Fitting a nanobody to a folate pathway kinase

Methionine, with its flexible, oily side chain, recurs along a helical stretch near the end of 2-amino-4-hydroxy-6-hydroxymethyldihydropteridine diphosphokinase from uncultured Duncaniella sp. This enzyme, or possibly one domain of it, was the target for a nanobody (VHH) of 113 residues. Every structure and binding verdict here was computed, and none was measured.

Target sequence: MVVFLNIGSNCGDRLRFIEMAVERLRLALPGRYVVSKVFESEPWGFESANRFMNVGVGVRTEREYDPLEVLEITQGVQREIDDAPHRDASGGYVDRTIDIDIIMVDDVRMVTPRLTLPHPRMGEREFVMVPLMENMKQLKCCD

Starting nanobody: DVQLQASGGGSVQAGGSLRLSCVASQNDVFDFIDGWYRQVPGSQRERVALIIGRFTMYAGSVEGRFTISRDNAKNSIYLQMNNLKPEDSAVYYCRAVSEGPYWGQGTQVTVSS

Predicted complex (target, then binder):
């Protein structure tokens, strides 16, 4: 089963937090991993507070998972690294130590309150698409 | 050095059809073409259709009317546009996403009522 993730961080030692997330994912979601180059974005618009670093992760898992199972795993890793809320009580933006998003799980199409696959805004987000296309090419190398 | 050529635009009446083509000048660039986008003057570019591996995704406003396809032998991505509406009038672009986004020259689509 092939899973594509995107990992972002915009505060602290961003690269270290991303590396920690990947290390923990290798243990929690075993498989063959490909990890993209770091994508660093410029602030967008007047409301951008900090620059993001993003990395795409592709994994050919050792076993099959329910997509909601993958969500529980990735949220668990995120919580282990990030002990601060991502939004304040008003829903306003706050800095994130780490944010792990599921982009695609094989060819699964689903819409649920907890998870929509493929990620509905992926095409609008260069920080998602650049790492994703790199990783998809690398996973094909074993044909 | 990424070069994309979008073509196939033109003028049609509402309800008509057009087929857009996007060709990469370099074979290795073709693997990074992710889809079609469009822009109306004064607006931001918007996603029309994505093609990523076997997966396709469409904007809600074009779903059921537009079809994206890939021809690996011709290094080409196509957008078949059926039942065109005046709202579909825009410059259409294909995009390659390798280390960053690259936009080819667009092709104008004009739909008269």
């Amino acid at each position: 089963m092939v899973v594509f993730l995107n990992i972002g961080s915009n505060c602290g030692d961003r690269l270290r937090f991303i590396e920690m997330a990947v290390e923990r994912l290798r243990l929690a979601l075993p498989g063959r991993y490909v990890v993209s180059k770091v994508f660093e974005s410029e602030p967008w618009g007047f409301e951008s507070a900090n620059r993001f670093m993003n990395v795409g992760v592709g994994v050919r898992t050792e076993r099959e998972y329910d997509p909601l199972e993958v969500l529980e795993i990735t949220q668990g890793v995120q919580r282990e690294i990030d002990d601060a809320p991502h939004r304040d009580a008003s829903g306003g933006y706050v800095d994130r130590t780490i944010d792990i998003d599921i982009i695609m799980v094989d060819d699964v199409r689903m819409v649920t309150p907890r998870l929509t696959l493929p990620h509905p805004r992926m095409g609008e987000r260069e920080f998602v698409m650049v790492p994703l296309m790199e990783n998809m090419k690398q996973l094909k190398c074993c044909d | 050095d990424v070069q994309l050529q979008a073509s196939g635009g033109g003028s049609v009446q509402a309800g008509g059809s057009l087929r857009l083509s996007c060709v990469a000048s370099q074979n290795d660039v073709f693997d990074f073409i992710d889809g079609w986008y469009r822009q109306v003057p004064g607006s931001q570019r918007e996603r029309v259709a994505l093609i990523i591996g076997r997966f396709t995704m469409y904007a809600g406003s074009v779903e059921g009317r537009f079809t994206i396809s890939r021809d690996n032998a011709k290094n080409s991505i196509y957008l078949q546009m059926n039942n065109l509406k005046p709202e579909d009038s825009a410059v259409y672009y294909c995009r390659a996403v390798s280390e960053g986004p690259y936009w080819g020259q667009g092709t104008q689509v004009t739909v008269s009522s």

Residues are numbered sequentially along each chain, not by an antibody scheme. Each round made one or more swaps in the incumbent, the best binder so far. The first incumbent was the starting nanobody, which could not be placed reliably on the target.

The first round tried D31→G + I52→S + R95→Y, and in silico, affinity declined. These swaps, in CDR1, CDR2 and CDR3 respectively, left the binder still without a credible placement, so no contacts could explain the decline. The starting design stayed.

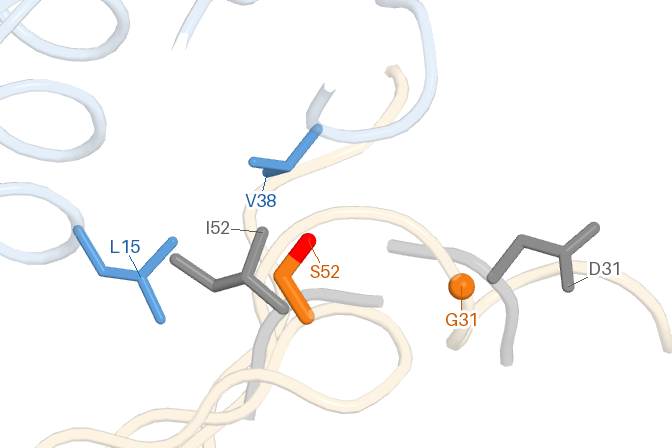
I52→S and D31→G near target L15 and V38, with the old binder laid onto the new pose, old side chains in gray, new ones in orange and target residues in blue. Here and below, any dashes link polar atoms that lie close in one sampled model; the text follows the consensus of the predictions, so the two can differ.

With I52→V installed, the nanobody was predicted to be a superior binder. It now settled into a defined position, with V52 against target M122 and M136. Valine keeps isoleucine's branched, nonpolar character with one carbon fewer, which may have eased the fit among the methionines. This variant became the incumbent.

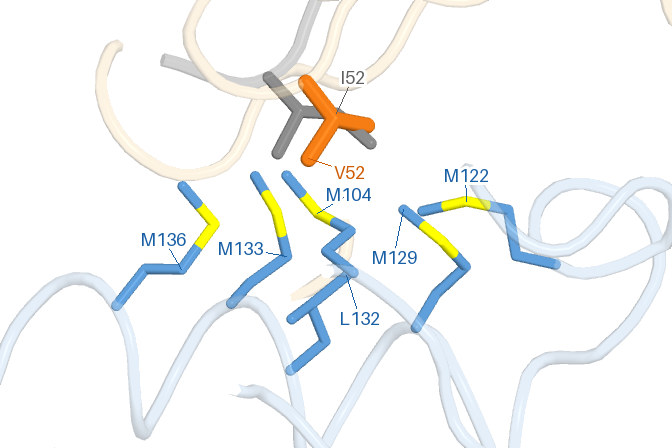
I52→V amid target M104, M122, M129, L132, M133 and M136.

Under P101→V, the modelled interaction was essentially unaffected. Proline and valine at this CDR3 position both rested against target E126, and neither can pair with its charge. The swap was not kept.

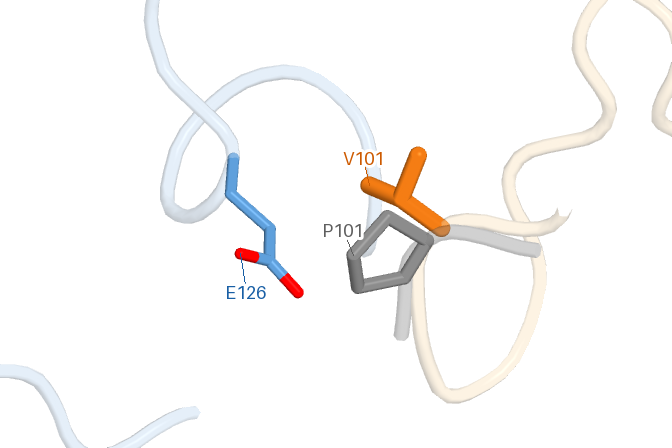
P101→V beside target E126.

The next round combined F55→V + E99→S + P101→V, and computed affinity improved greatly. In CDR2, F55 had spread across target M104, D106 through R109, and P118, whereas valine touched only M104, D107 and P118. In CDR3, E99 had grazed target K37, F39 and V130, while serine grazed only V130. V101 stayed on E126.

Elsewhere, the binder's framework Y37 gained a hydrogen bond to the backbone of target G123, its M57 met P118 and its V97 met M133, although V52 left M122. Smaller side chains may have let the whole binder seat better. Since P101→V alone had been neutral, the other swaps were the likelier causes, but they could not be separated. All three were carried forward.

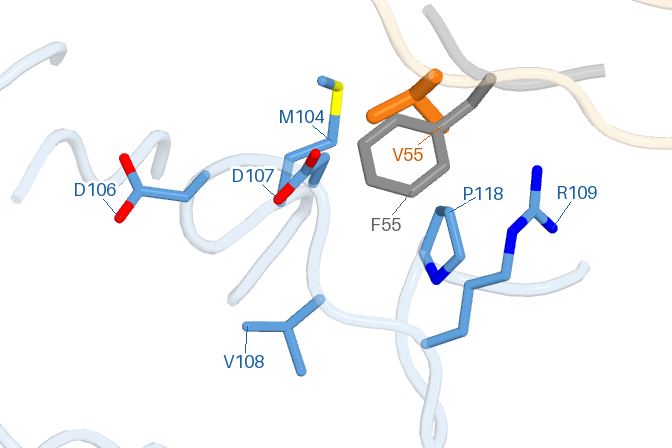
F55→V with target M104, D106, D107, V108, R109 and P118.

With D34→L + L50→F + R95→T, the binder was expected to be far inferior. D34 in CDR1 had lain against target M129, a contact leucine did not hold. The ring at CDR2 position 50 met M129 where leucine had met G123, and threonine lost R95's hydrogen bond to the G123 backbone. Binder R47 also lost a salt bridge to target E124. New contacts from F32 and I33 evidently did not compensate, and the incumbent stood.

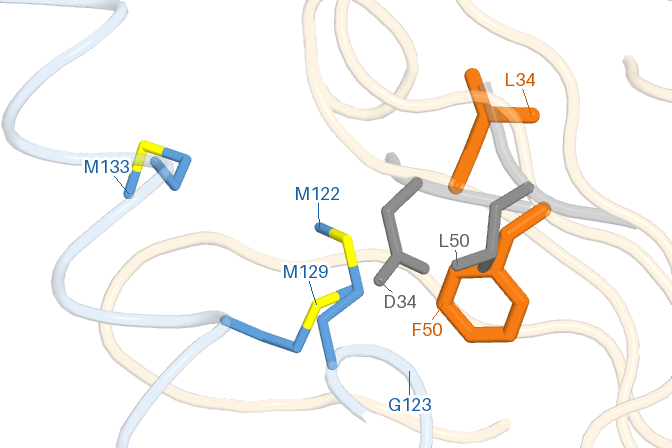
L50→F and D34→L near target M122, G123, M129 and M133.

Under V52→M + R54→S + T56→L, all in CDR2, the predicted interaction was disfavoured. Methionine kept target M136 but traded M104 and L132 for M122 and M129. Serine gave up R54's salt bridge with target D107, and leucine kept the backbone hydrogen bond to target R109 but not the one from threonine's side chain. The bridge from R47 to E124 also went. Lost charge pairing was a plausible cause, and the variant was dropped.

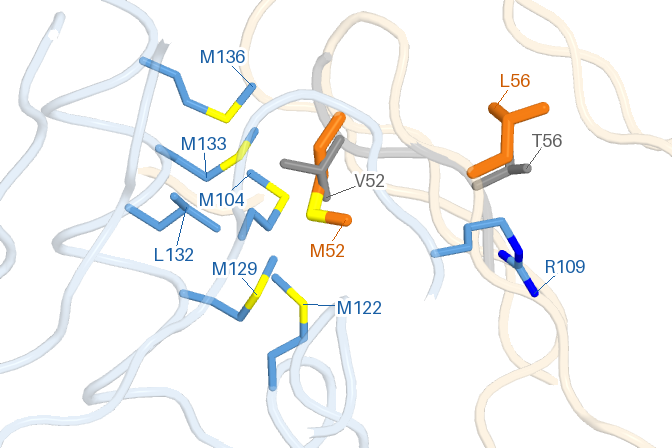
V52→M and T56→L with target M104, R109, M122, M129 and M136.

For I33→Y + R95→N + S98→V, affinity in silico fell steeply. The binder could no longer be placed with confidence. Before the swaps, I33 and S98 had only brushed target M133 and V130, while R95 had bonded to the G123 backbone. Asparagine may have been too short for that role, but blame could not be assigned, and nothing was kept.

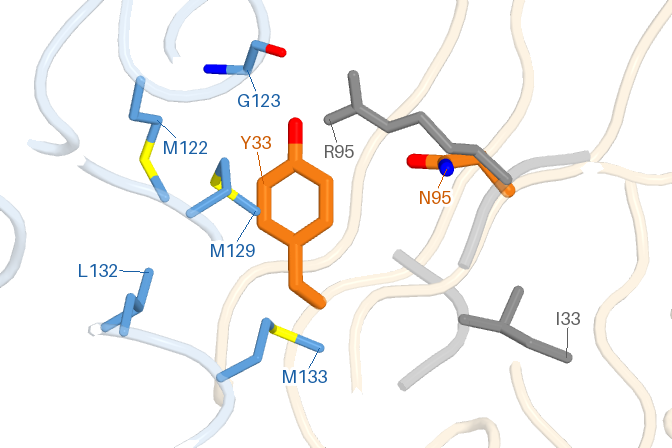
I33→Y and R95→N, laid onto the earlier design's pose near target M122, G123, M129, L132 and M133.

With I33→T alone, the model gave a far inferior binder. Again no reliable placement emerged, a result that isoleucine's slight touch on target M133 did not explain. Its nonpolar bulk may instead have supported the shape of the binder's own loops. Isoleucine stayed.

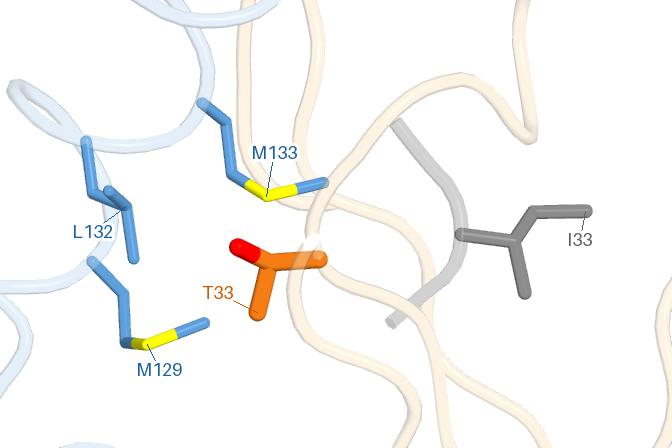
I33→T, laid onto the earlier design's pose near target M129, L132 and M133.

Under F30→A, interaction with the target was predicted to be about unchanged. Neither side chain at this CDR1 position made a lasting contact, so removing the ring took nothing obvious from the interface. The incumbent remained.

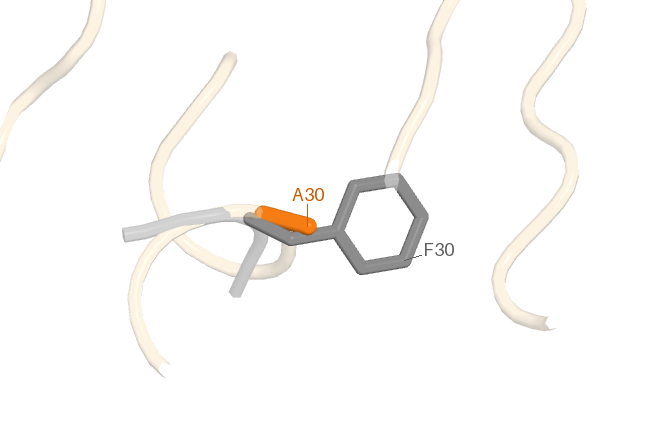
F30→A, with no target residue near enough to draw.

For F32→S + T56→I + S98→Q, computed affinity improved. F32 in CDR1 had leaned on target K137, whereas serine merely skimmed M133. Isoleucine lost threonine's side-chain hydrogen bond to target R109 but kept the backbone one, and glutamine grazed V130 as serine had. Binder R54 now also lay against target D107, its salt-bridge partner. The contacts gave no clear account of the gain, though the threonine hydroxyl was evidently dispensable here. This variant became the incumbent.

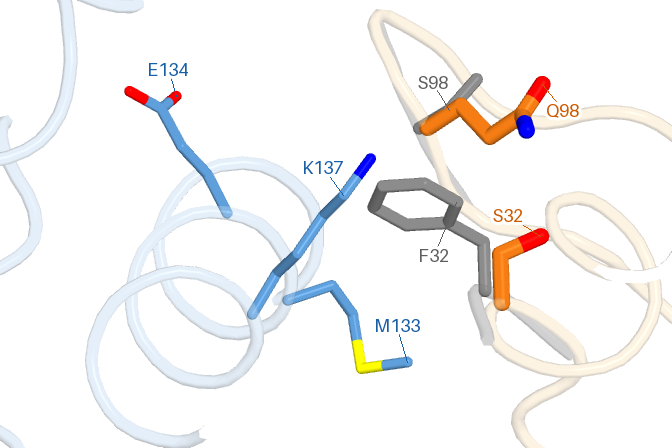
F32→S and S98→Q near target M133, E134 and K137.

With S32→F + I33→G + Q98→A installed, the binder was predicted to be much poorer. F32 reached target M133 and M136, G33 brushed M129, and A98 brushed M133 in place of V130. Binder R47 gained a hydrogen bond to the P120 backbone and V52 regained M122, but D34 lost M129. I33 had had no steady contact in this incumbent, yet replacing it again accompanied a large decline, consistent with a structural role. The swaps were discarded.

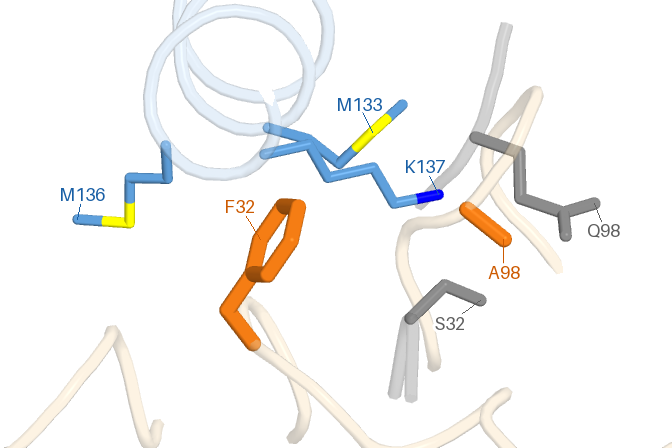
S32→F and Q98→A near target M133, M136 and K137, with the old binder laid onto the new pose.

Under V52→I + R54→G + V55→N, the modelled interaction was disfavoured. Isoleucine added target M122 and M129 to valine's M104 and M136. Asparagine kept M104 and P118, left D107 and hydrogen-bonded to the D106 backbone. Glycine, however, forfeited the salt bridge with D107, which the added contacts apparently could not make up for. The incumbent held.

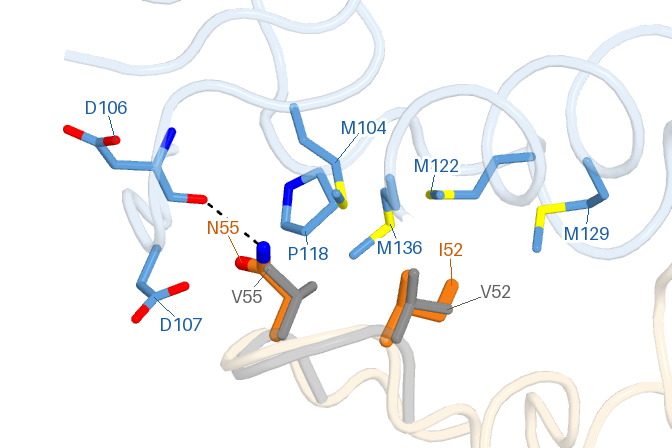
V52→I and V55→N with target M104, D106, D107, P118, M122, M129 and M136.

For V52→L + R95→Y + S99→Y, affinity in silico dropped sharply, and the binder lost its defined position. The swaps disturbed both V52's fit against target M104 and M136 and R95's bond to G123, while adding a ring where serine had just grazed V130. Any of these could have contributed, and none was kept.

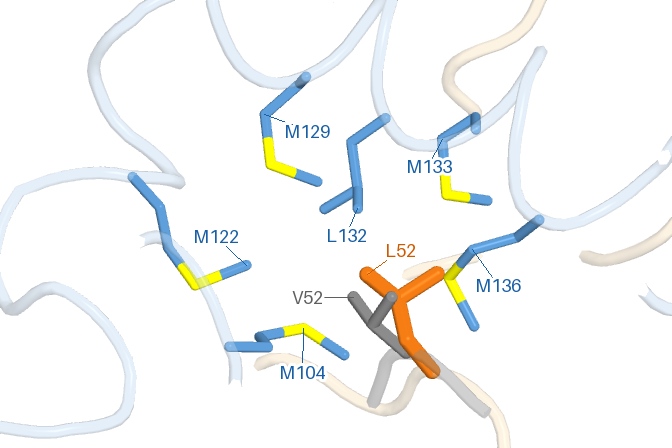
V52→L, laid onto the earlier design's pose among target M104, M122, M129, L132, M133 and M136.

With S32→F alone, the nanobody was expected to be an equivalent binder. The ring lay against target M133 and K137, where serine had hardly touched M133, but the extra contact bought nothing evident. This suggested that position 32 had driven neither the earlier gain with serine nor the loss with phenylalanine. S32 stayed.

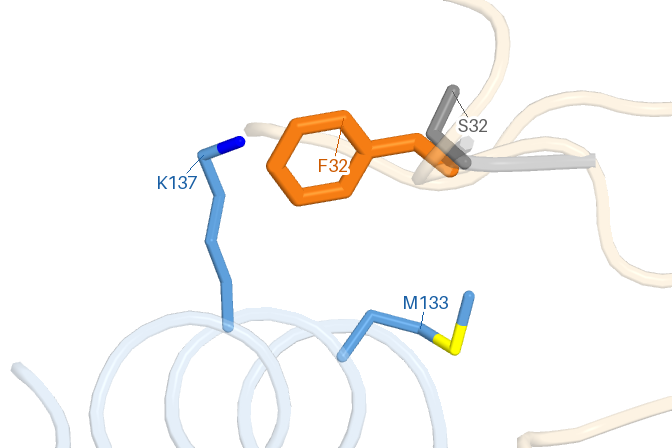
S32→F beside target M133 and K137.

Under L50→F + V52→L + I56→Y, the predicted interaction was strongly disfavoured. F50 again left target G123, this time for M122 and M129. L52 added L132 and M133 to its neighbours, Y56 lost the backbone hydrogen bond to R109, and binder M57 came away from P120. Together, the larger side chains may have pushed CDR2 out of register. The incumbent was retained.

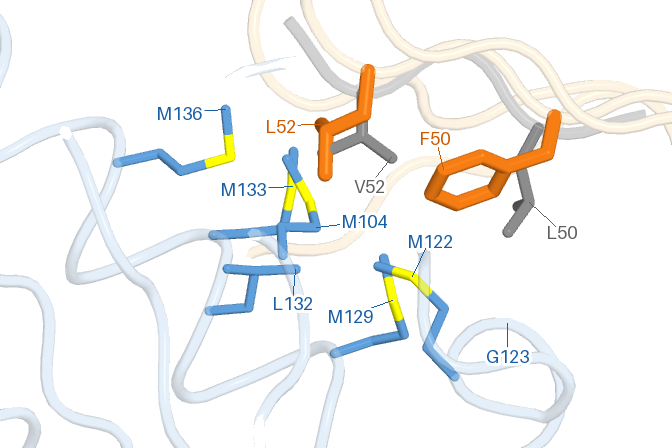
V52→L and L50→F with target M104, M122, G123, M129, L132, M133 and M136.

For M57→Q, computed affinity was on par with the incumbent's. This CDR2 methionine had covered target P118, P120 and M122, whereas glutamine hydrogen-bonded to the backbone of H119. Binder R54 also lay less closely against D107. The polar bond seemed roughly to offset the lost packing, and M57 stayed.

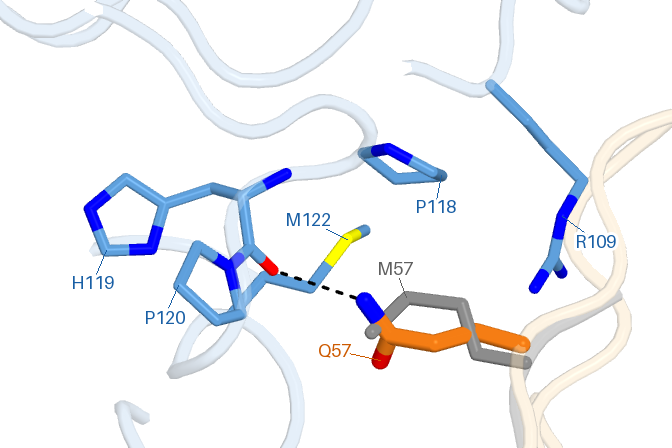
M57→Q near target R109, P118, H119, P120 and M122.

With R95→H + Q98→F + V101→Y installed, the binder was predicted to be far weaker. F98 reached target K137, Y101 covered V130 as well as E126, and binder S32, R47 and V52 picked up contacts. Yet the shorter histidine made no steady contact, so R95's hydrogen bond to G123 vanished. So did Y37's, and V55 left D107. Added surface seemed a poor substitute for these anchors, and the variant was set aside.

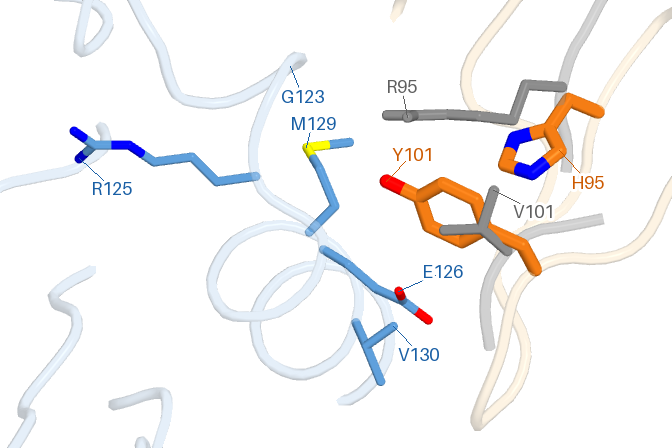
V101→Y and R95→H near target G123, R125, E126, M129 and V130.

Under V55→M + V97→W + G100→A, the modelled interaction was heavily disfavoured. Methionine kept valine's partners. In CDR3, tryptophan added target E126 to M129, V130 and M133, and alanine grazed E126 but no longer V130. Binder Y37 lost its bond to G123 and V101 lost E126, suggesting that added bulk had displaced its neighbours. The incumbent stood.

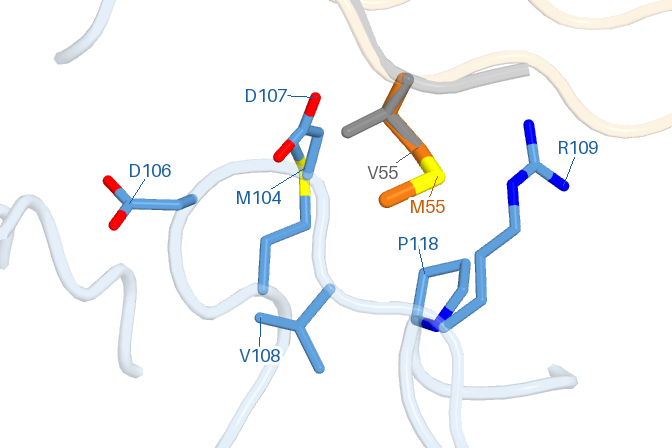
V55→M with target M104, D106, D107, V108, R109 and P118.

The best design overall therefore carried F32→S + I52→V + F55→V + T56→I + S98→Q + E99→S + P101→V. It had a confidently modelled interface and was predicted to bind far better than the start.

Final nanobody: DVQLQASGGGSVQAGGSLRLSCVASQNDVFDSIDGWYRQVPGSQRERVALIVGRVIMYAGSVEGRFTISRDNAKNSIYLQMNNLKPEDSAVYYCRAVQSGVYWGQGTQVTVSS

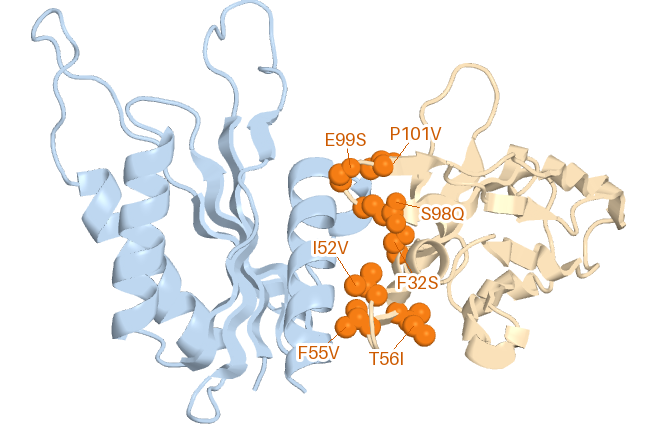
The whole final complex, with the target in pale blue, the binder in pale orange and side chains that differ from the start as orange spheres.

On this target, the predictions favoured compact nonpolar side chains against a methionine-rich surface. Binder V52 met M104 and M136, V55 met M104, D107 and P118, and V97 met M129, V130 and M133. L50 lay against G123, D34 against M129 and V101 against E126. Polar anchors completed the fit: Y37 and the long R95 bonded to the G123 backbone, R54 paired with D107, and the backbone of I56 bonded to R109. Position 57 accepted either methionine packing or a glutamine hydrogen bond, while positions 30 and 32 tolerated large or small side chains.

The predictions argued against replacing I33, despite its scant contact with the target. They also disfavoured every variant that removed R54 or R95 or added bulk at 50, 52 or 97, although those swaps always came with others, leaving their individual costs uncertain. What the models favoured was a close fit that preserved the polar anchors, rather than more contact for its own sake.